# A nanobody on the helical face of ParE

The surface that this nanobody covers on the bacterial plasmid stabilization protein ParE lies near the target's N terminus, where a short strand leads into a helical stretch. It presents aliphatic side chains and a tyrosine, interspersed with acidic and basic residues.

Target sequence: MAYSIEYTDSAIEDIAYFTKYERGLIVTAIETQLTHEPLREVRNRKPMEPNALARWEVRVGKYRIFYDVEVSDRVVLVKAVGWKEHHRLYIRGKEYIL

Starting nanobody: QVQLVESGGGLVQAGGSLRLSCVVSGSSFSMYEFGWYRQAPGKQRELVAAINVLGSTTYVDSVKGRFTISKDNAKKTVYLQMNSLKPEDTADYFCNLEYWYTDEPPVWGQGTQVTVSS

Predicted structure:
Amino acid sequence: MAYSIEYTDSAIEDIAYFTKYERGLIVTAIETQLTHEPLREVRNRKPMEPNALARWEVRVGKYRIFYDVEVSDRVVLVKAVGWKEHHRLYIRGKEYIL
Amino acid sequence: QVQLVESGGGLVQAGGSLRLSCVVSGSSFSMYEFGWYRQAPGKQRELVAAINVLGSTTYVDSVKGRFTISKDNAKKTVYLQMNSLKPEDTADYFCNLEYWYTDEPPVWGQGTQVTVSS
């Protein structure tokens, strides 16, 4: 059963930092990877240790998407979007320490 | 295939109010930018109000202070609250969406008629 994908205002602001081309890559990947089995742990999608961003992470190339899942409503809530560069996480151009 | 369905139009006396609704089918509602447009007989379609992905709004001068665009992500619905209606607001009203993350062409609804009697 498919999940609906929702975005917090903060996540939308994170995505706005990217070019329109990059936003297309990111949004398409979110829809492709999180619509059906957002809680299935695989190589590029895993639960996170407690932190301020989210409970789950999916990796798409350099991009990192942080999300929570509300199973009862079947909603994936995207809470932050950033990228990895030289082993560091950046959100809106600033390094973020998990 | 995203679809838009408008409703809430009708006949109303000048000074009255109407609330238009635009129900959006499909996923990714929060990643669209929405607008309400109107077209009176013999005139070109004109933008009335718009709302972006972060909820920021813009209005044509003739409706500022009278019309309010809003959205409800949970209901996948865009609204146009129209207050203090004037006969010159008489038109077919259309909602559209534009993709924030791709260059696909805008999607349009079929429209809802608003008629304001004097």

Residues are numbered sequentially along each chain, without an antibody numbering scheme. All structures and effects are computed rather than measured, with each outcome drawn from a comparison of predicted interfaces.

At the start, the nanobody's CDR1 loop places S28 in a hydrogen bond with ParE E31, and M31 against ParE Y7 and I15. In CDR2, V53 and L54 meet target I12, with L54 also reaching E13. In CDR3, W100 and Y101 lie along the helical surface, while the backbone of T102 and the carboxylate of D103 engage target K20.

## The nonpolar patch and the lysine at its edge

The first design, M31L/D103Y, is expected to be a stronger binder than the starting nanobody. Leucine at position 31 keeps the methionine's contact with target Y7 but exchanges I15 for I12 and V27. At position 103, the salt bridge to target K20 gives way to a tyrosine resting against that lysine, whose long hydrocarbon stem can suit an aromatic ring. Elsewhere, the backbone of binder Y99 gains a hydrogen bond to K20, and binder Y101 stops packing against target G24. Better nonpolar fit is a plausible explanation, although neither replacement can be credited separately. Both are carried forward in the running best.

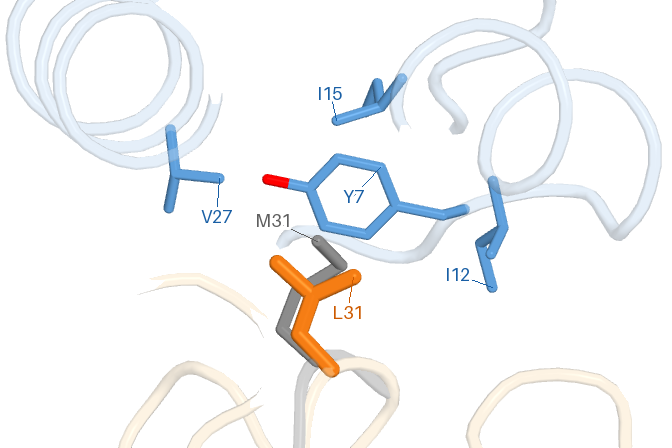
The M31L replacement beside ParE Y7, I12, I15 and V27, with the old side chain in gray, the new one in orange and target residues in blue. Only one of the repeated predictions is pictured each time, with dashes for its possible hydrogen bonds; a bond that most other predictions lack is treated as absent in the text.

## CDR3 along the helices

Y101I is expected to reduce affinity greatly. In the running best, this CDR3 tyrosine lies against target R23 and V27 and shares a main-chain hydrogen bond with G24. With isoleucine, the nanobody cannot be placed reliably, so there are no new contacts to interpret. Hydrophobic character alone seems insufficient at this position, and the tyrosine stays.

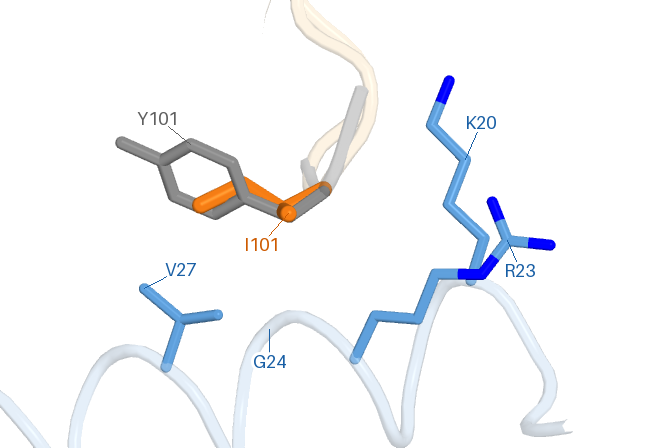
Y101I with ParE K20, R23, G24 and V27.

The W100E design is expected to be a much weaker binder and is set aside. The tryptophan spans target I12, I15, A16 and R23, and its backbone forms a hydrogen bond to R23. The glutamate variant yields no dependable arrangement of the complex. An acid might in principle pair with the arginine, but the rest of this site is nonpolar and probably accommodates an indole far better than a charge.

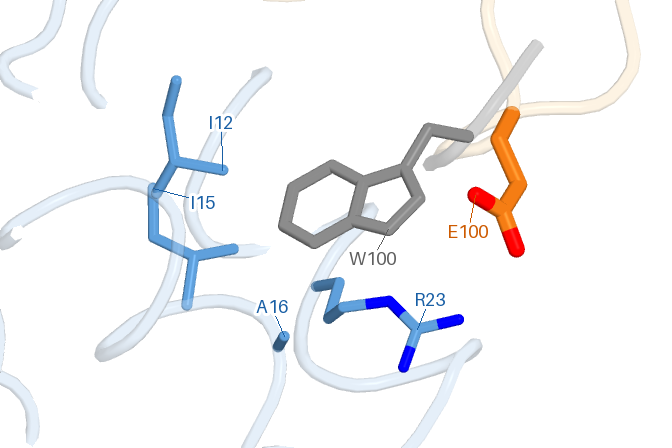
W100E with ParE I12, I15, A16 and R23.

## CDR1 between target Y7 and E31

Replacing leucine with its isomer, L31I, is expected to reduce affinity. Both side chains touch target Y7, I12 and V27. Binder S30 gains a hydrogen bond to the Y7 backbone, while binder Y99 loses its bond to target K20. Branching closer to the main chain may alter how the loop sits, but the contacts do not clearly explain the loss. L31 is retained.

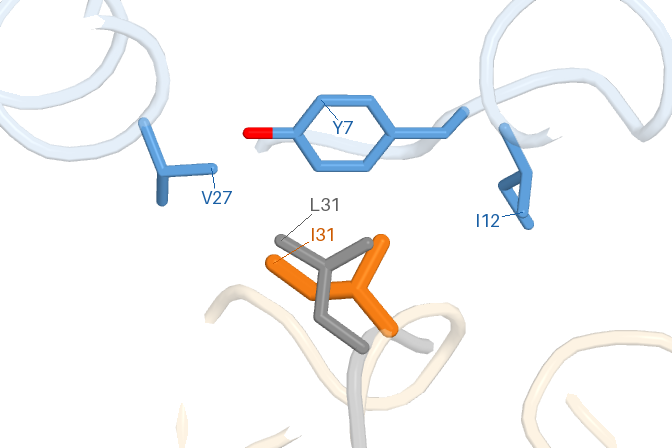
L31I beside ParE Y7, I12 and V27.

S28N, in the same loop, is expected to enhance affinity. Serine and asparagine each form a hydrogen bond with target E31, so no new partner accounts for the gain. The longer amide may simply reach the carboxylate with better geometry. N28 joins L31 and Y103 in the running best.

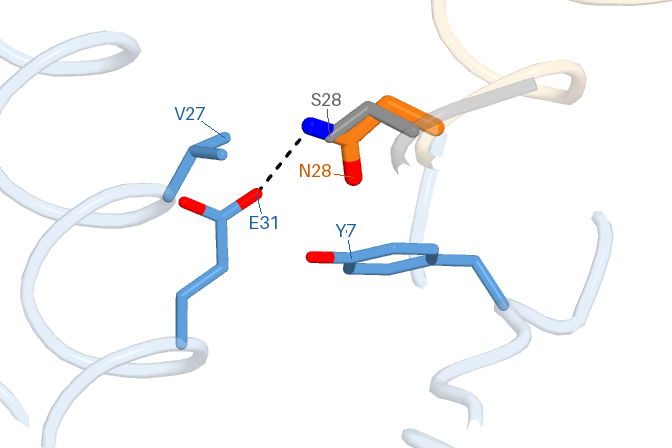
S28N with ParE Y7, V27 and E31.

## Across the three loops

With S27G/Y99V, the nanobody is expected to be a weaker binder. Position 27 in CDR1 has no persistent contact with ParE as either serine or glycine. In CDR3, Y99 makes a backbone hydrogen bond to target K20, whereas valine only grazes that residue. Valine could disturb the local backbone, and glycine could loosen CDR1, but their effects cannot be separated here. Neither is kept.

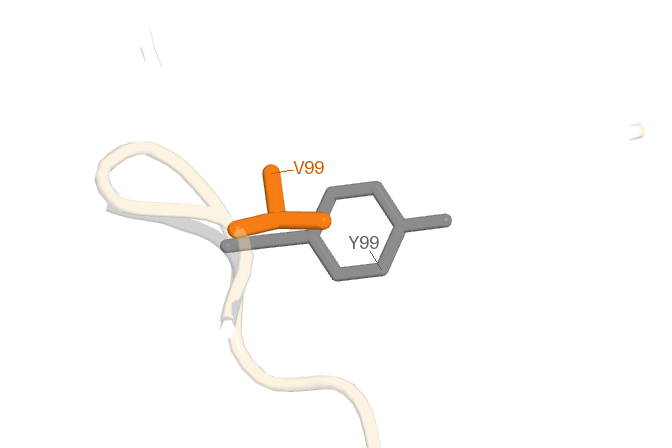
The Y99V replacement, with no target residue near enough to be drawn.

The paired replacements Y101D/T102S are expected to reduce affinity sharply. Serine preserves the backbone hydrogen bond from position 102 to target K20. Aspartate at 101 still touches target R23, but lacks the tyrosine's contact with V27 and its main-chain bond to G24. The lost contacts point toward position 101, although a cost from T102S cannot be excluded. The running best is unchanged.

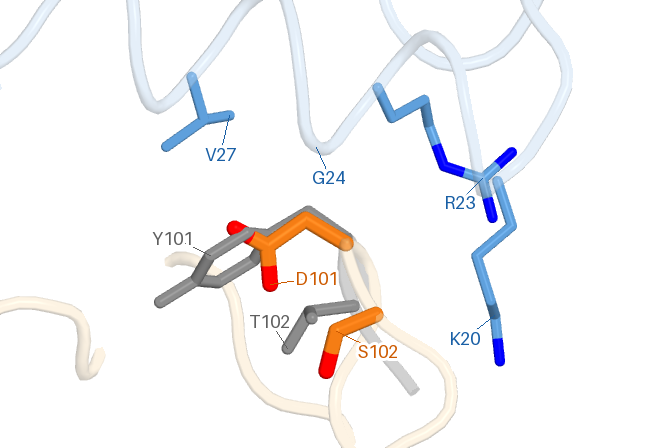
Y101D/T102S with ParE K20, R23, G24 and V27.

L31I/V53D is expected to give a much weaker binder. In the running best, L31 touches target Y7, I12 and V27, and V53 in CDR2 also leans on I12. The variant has no trustworthy placement and is discarded. L31I was already unfavorable alone in an earlier background, and a carboxylate beside the nonpolar I12 plausibly adds to the penalty, though V53D is not examined by itself.

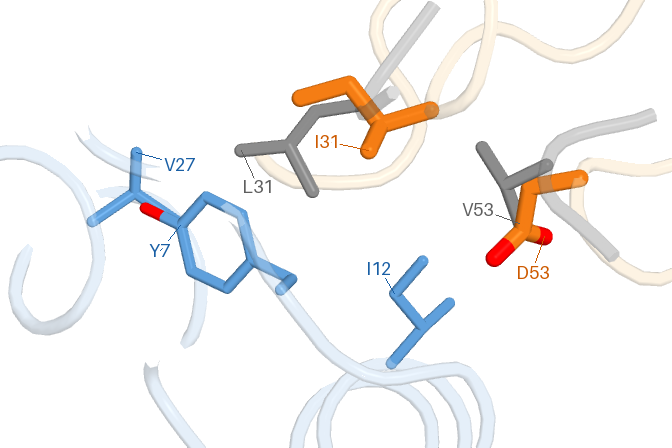
L31I/V53D beside ParE Y7, I12 and V27.

## The CDR3 aromatics around target K20 and R23

A large reduction in affinity is expected from W100G. Glycine removes the entire side chain that covers target I12, I15, A16 and R23, and the position of the nanobody becomes uncertain. Since no charge is introduced, the result suggests that losing the indole is costly in itself, perhaps compounded by a more flexible loop. W100 stays.

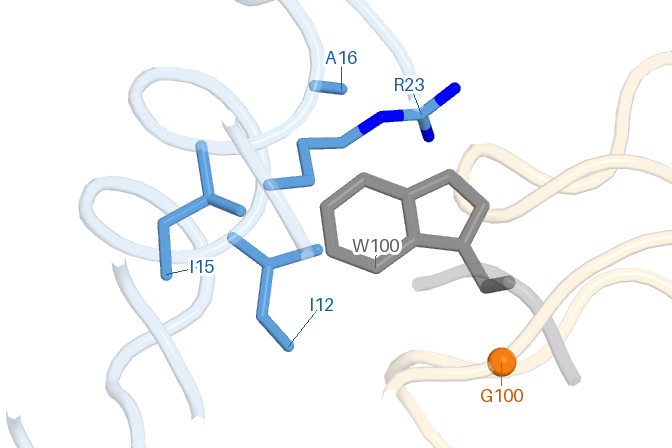
W100G with ParE I12, I15, A16 and R23.

W100E, now made in the background containing N28, is again expected to be a far weaker binder. This time the nanobody settles in a shifted position, where the glutamate holds none of the tryptophan's contacts and finds no lasting partner. Binder Y99 and T102 lose their backbone hydrogen bonds to target K20, and Y101 loses its bond to G24. CDR1 instead engages the target's N-terminal segment: S27 touches ParE S4, and both S27 and N28 bond to the backbone of ParE I5. These gains evidently do not compensate, which suggests that W100 helps seat the whole of CDR3. The design is dropped.

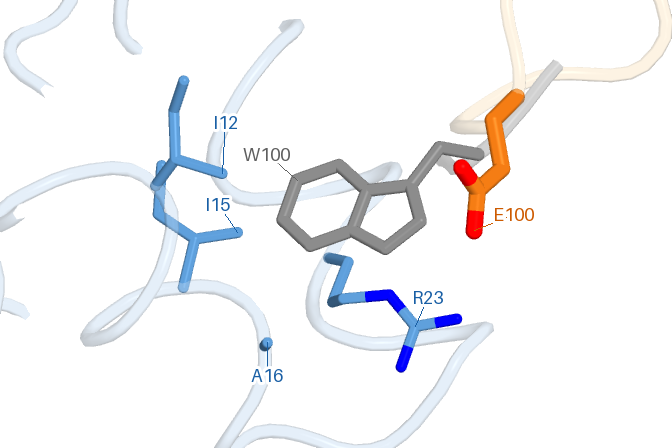
W100E in the N28 background, with ParE I12, I15, A16 and R23.

Y101R is expected to reduce affinity severely. The tyrosine's contacts with target R23, G24 and V27 give way to a complex too uncertain to interpret. Arginine is long and ends in a planar group, but it would bring positive charge close to R23, probably a poor exchange for a neutral ring. It is not adopted.

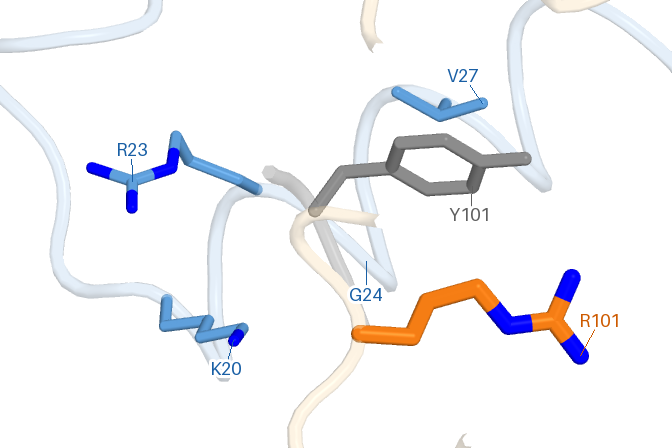
The Y101R variant laid onto the earlier design's pose, with ParE K20, R23, G24 and V27.

Y103W is expected to leave affinity about the same. Tryptophan keeps the tyrosine's contact with target K20 and extends to Y21. Either aromatic ring appears able to cover the lysine, and the added contact brings no clear benefit. The running best keeps Y103.

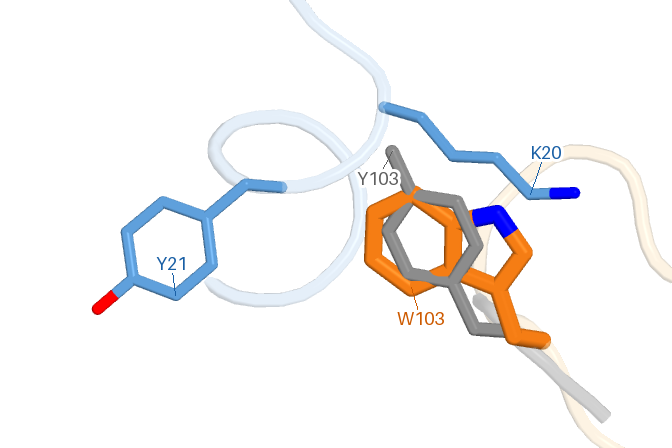
Y103W beside ParE K20 and Y21.

The Y101L design is expected to be a much weaker binder and is not kept. No reliable binding arrangement emerges once leucine replaces the ring that lies on target R23 and V27. Leucine lacks the branch next to the backbone that isoleucine has, so that branch is unlikely to be the whole problem with Y101I. Both residues more probably lack the reach and flat face of tyrosine.

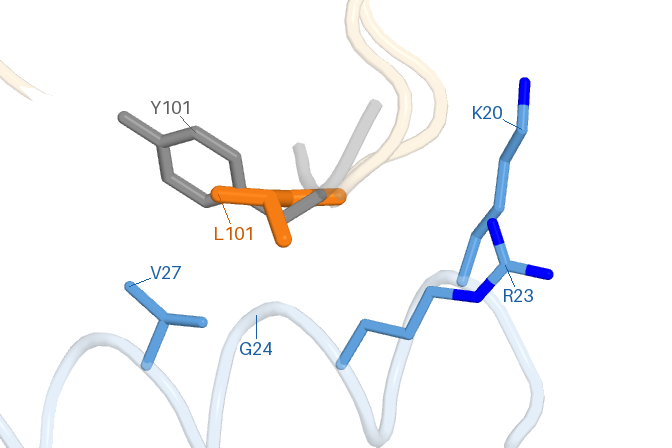
Y101L with ParE K20, R23, G24 and V27.

## The helix from target R23 to E31, and the neighboring strand

With N28K, the nanobody is expected to bind about as strongly as the running best. Lysine lies against target E31 and forms a salt bridge in place of the asparagine's hydrogen bond. The attraction may be offset by the cost of desolvating the charges and ordering a flexible side chain. N28 remains.

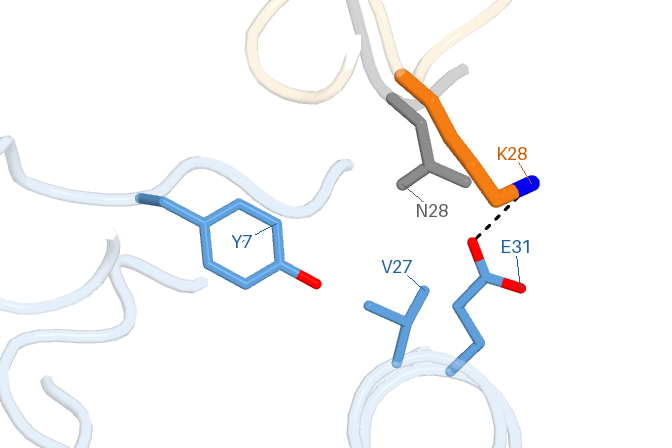
N28K with ParE Y7, V27 and E31.

Y101A is expected to reduce affinity greatly. Alanine nevertheless still touches target R23 and V27 and keeps the main-chain bond to G24. Nearby, the backbone of binder W100 switches its hydrogen bond from target R23 to K20, and binder Y99 loses its bond to K20. A methyl group can touch the same neighbors as a ring while covering much less of them, which may explain the loss. The replacement is rejected.

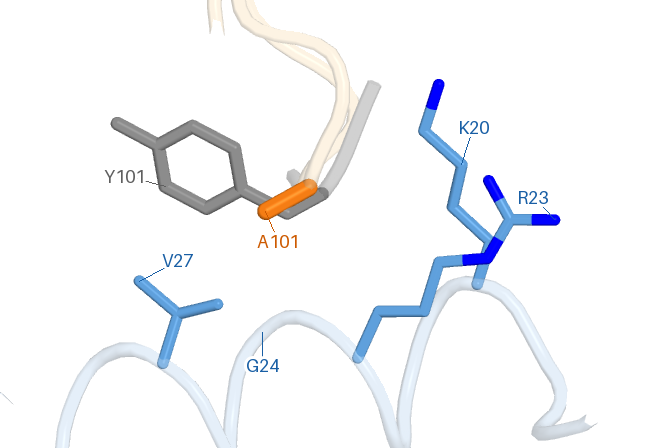
Y101A with ParE K20, R23, G24 and V27.

The CDR1 replacement S30Q is expected to make a stronger binder. Serine only brushes target Y7 and I12, whereas glutamine rests against Y7 and forms a hydrogen bond to its backbone. Binder Y101 also regains its packing against target G24. The longer side chain seems to bridge the gap to the strand. Serine made a hydrogen bond to the same backbone in L31I without an overall gain, so the advantage may lie in adding both bond and packing while CDR3 keeps its contacts. Q30 enters the running best.

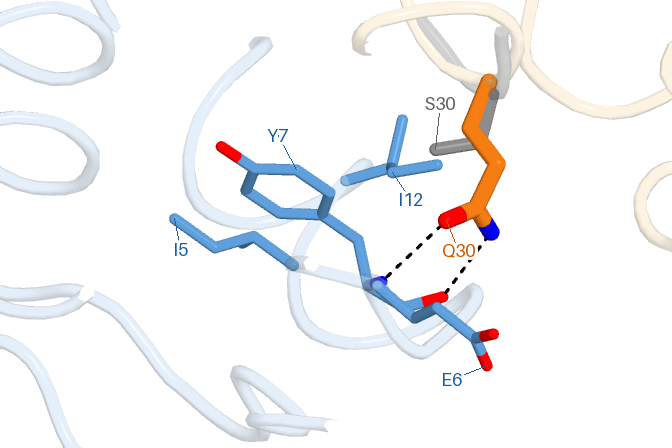
S30Q beside ParE I5, E6, Y7 and I12.

Y101S is expected to yield a far weaker binder. Serine retains contact with target R23 and V27 and the main-chain bond to G24, but no longer packs against that glycine. Farther away, binder L31 loses target I12 and binder L54 loses target D9. A hydroxyl without the ring appears insufficient, and the distant losses hint that Y101 helps position the other loops. The tyrosine is kept.

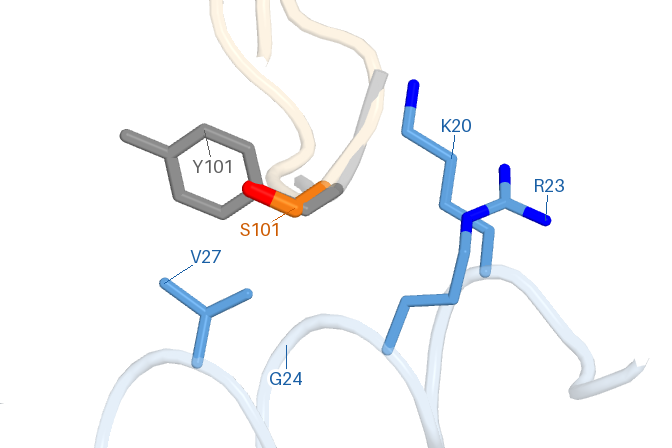
Y101S with ParE K20, R23, G24 and V27.

## The interface as a whole

The best design overall is S28N/S30Q/M31L/D103Y. It is expected to be a much stronger binder than the starting nanobody, and its interface is predicted with confidence.

Final nanobody: QVQLVESGGGLVQAGGSLRLSCVVSGSNFQLYEFGWYRQAPGKQRELVAAINVLGSTTYVDSVKGRFTISKDNAKKTVYLQMNSLKPEDTADYFCNLEYWYTYEPPVWGQGTQVTVSS

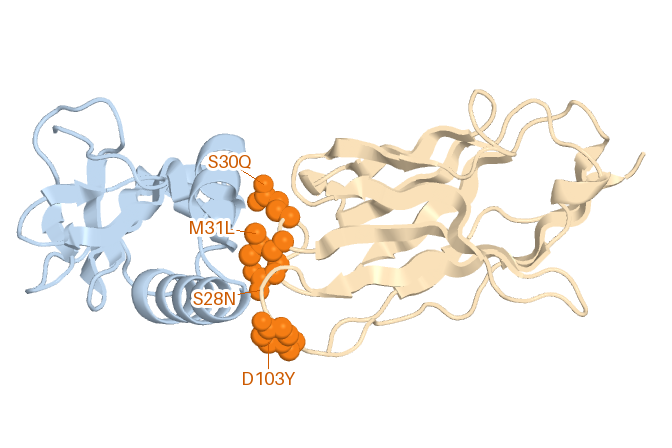
The whole final complex, with ParE in pale blue, the nanobody in pale orange and the side chains that differ from the start as orange spheres.

The predictions favor an interface built on two adjacent CDR3 aromatics: W100 over target I12, I15, A16 and R23, and Y101 over target R23, G24 and V27. Nonpolar L31, V53 and L54 complete the cover around target I12, with leucine preferred to isoleucine at 31. Target K20 is held by backbone hydrogen bonds from binder Y99 and T102 and by an aromatic residue at 103, where tyrosine and tryptophan serve about equally. The benefit of Y103 is seen only together with L31.

In CDR1, the predictions favor polar side chains with more reach than serine: asparagine or lysine at 28 facing target E31, and glutamine at 30 facing the backbone of target Y7. They disfavor glycine or glutamate at 100 and small, aliphatic or charged residues at 101. On the evidence of paired replacements, they also argue against an acid at 53 and against S27G/Y99V. The modelled gains come from refining the contacts around W100 and Y101 while leaving both rings in place.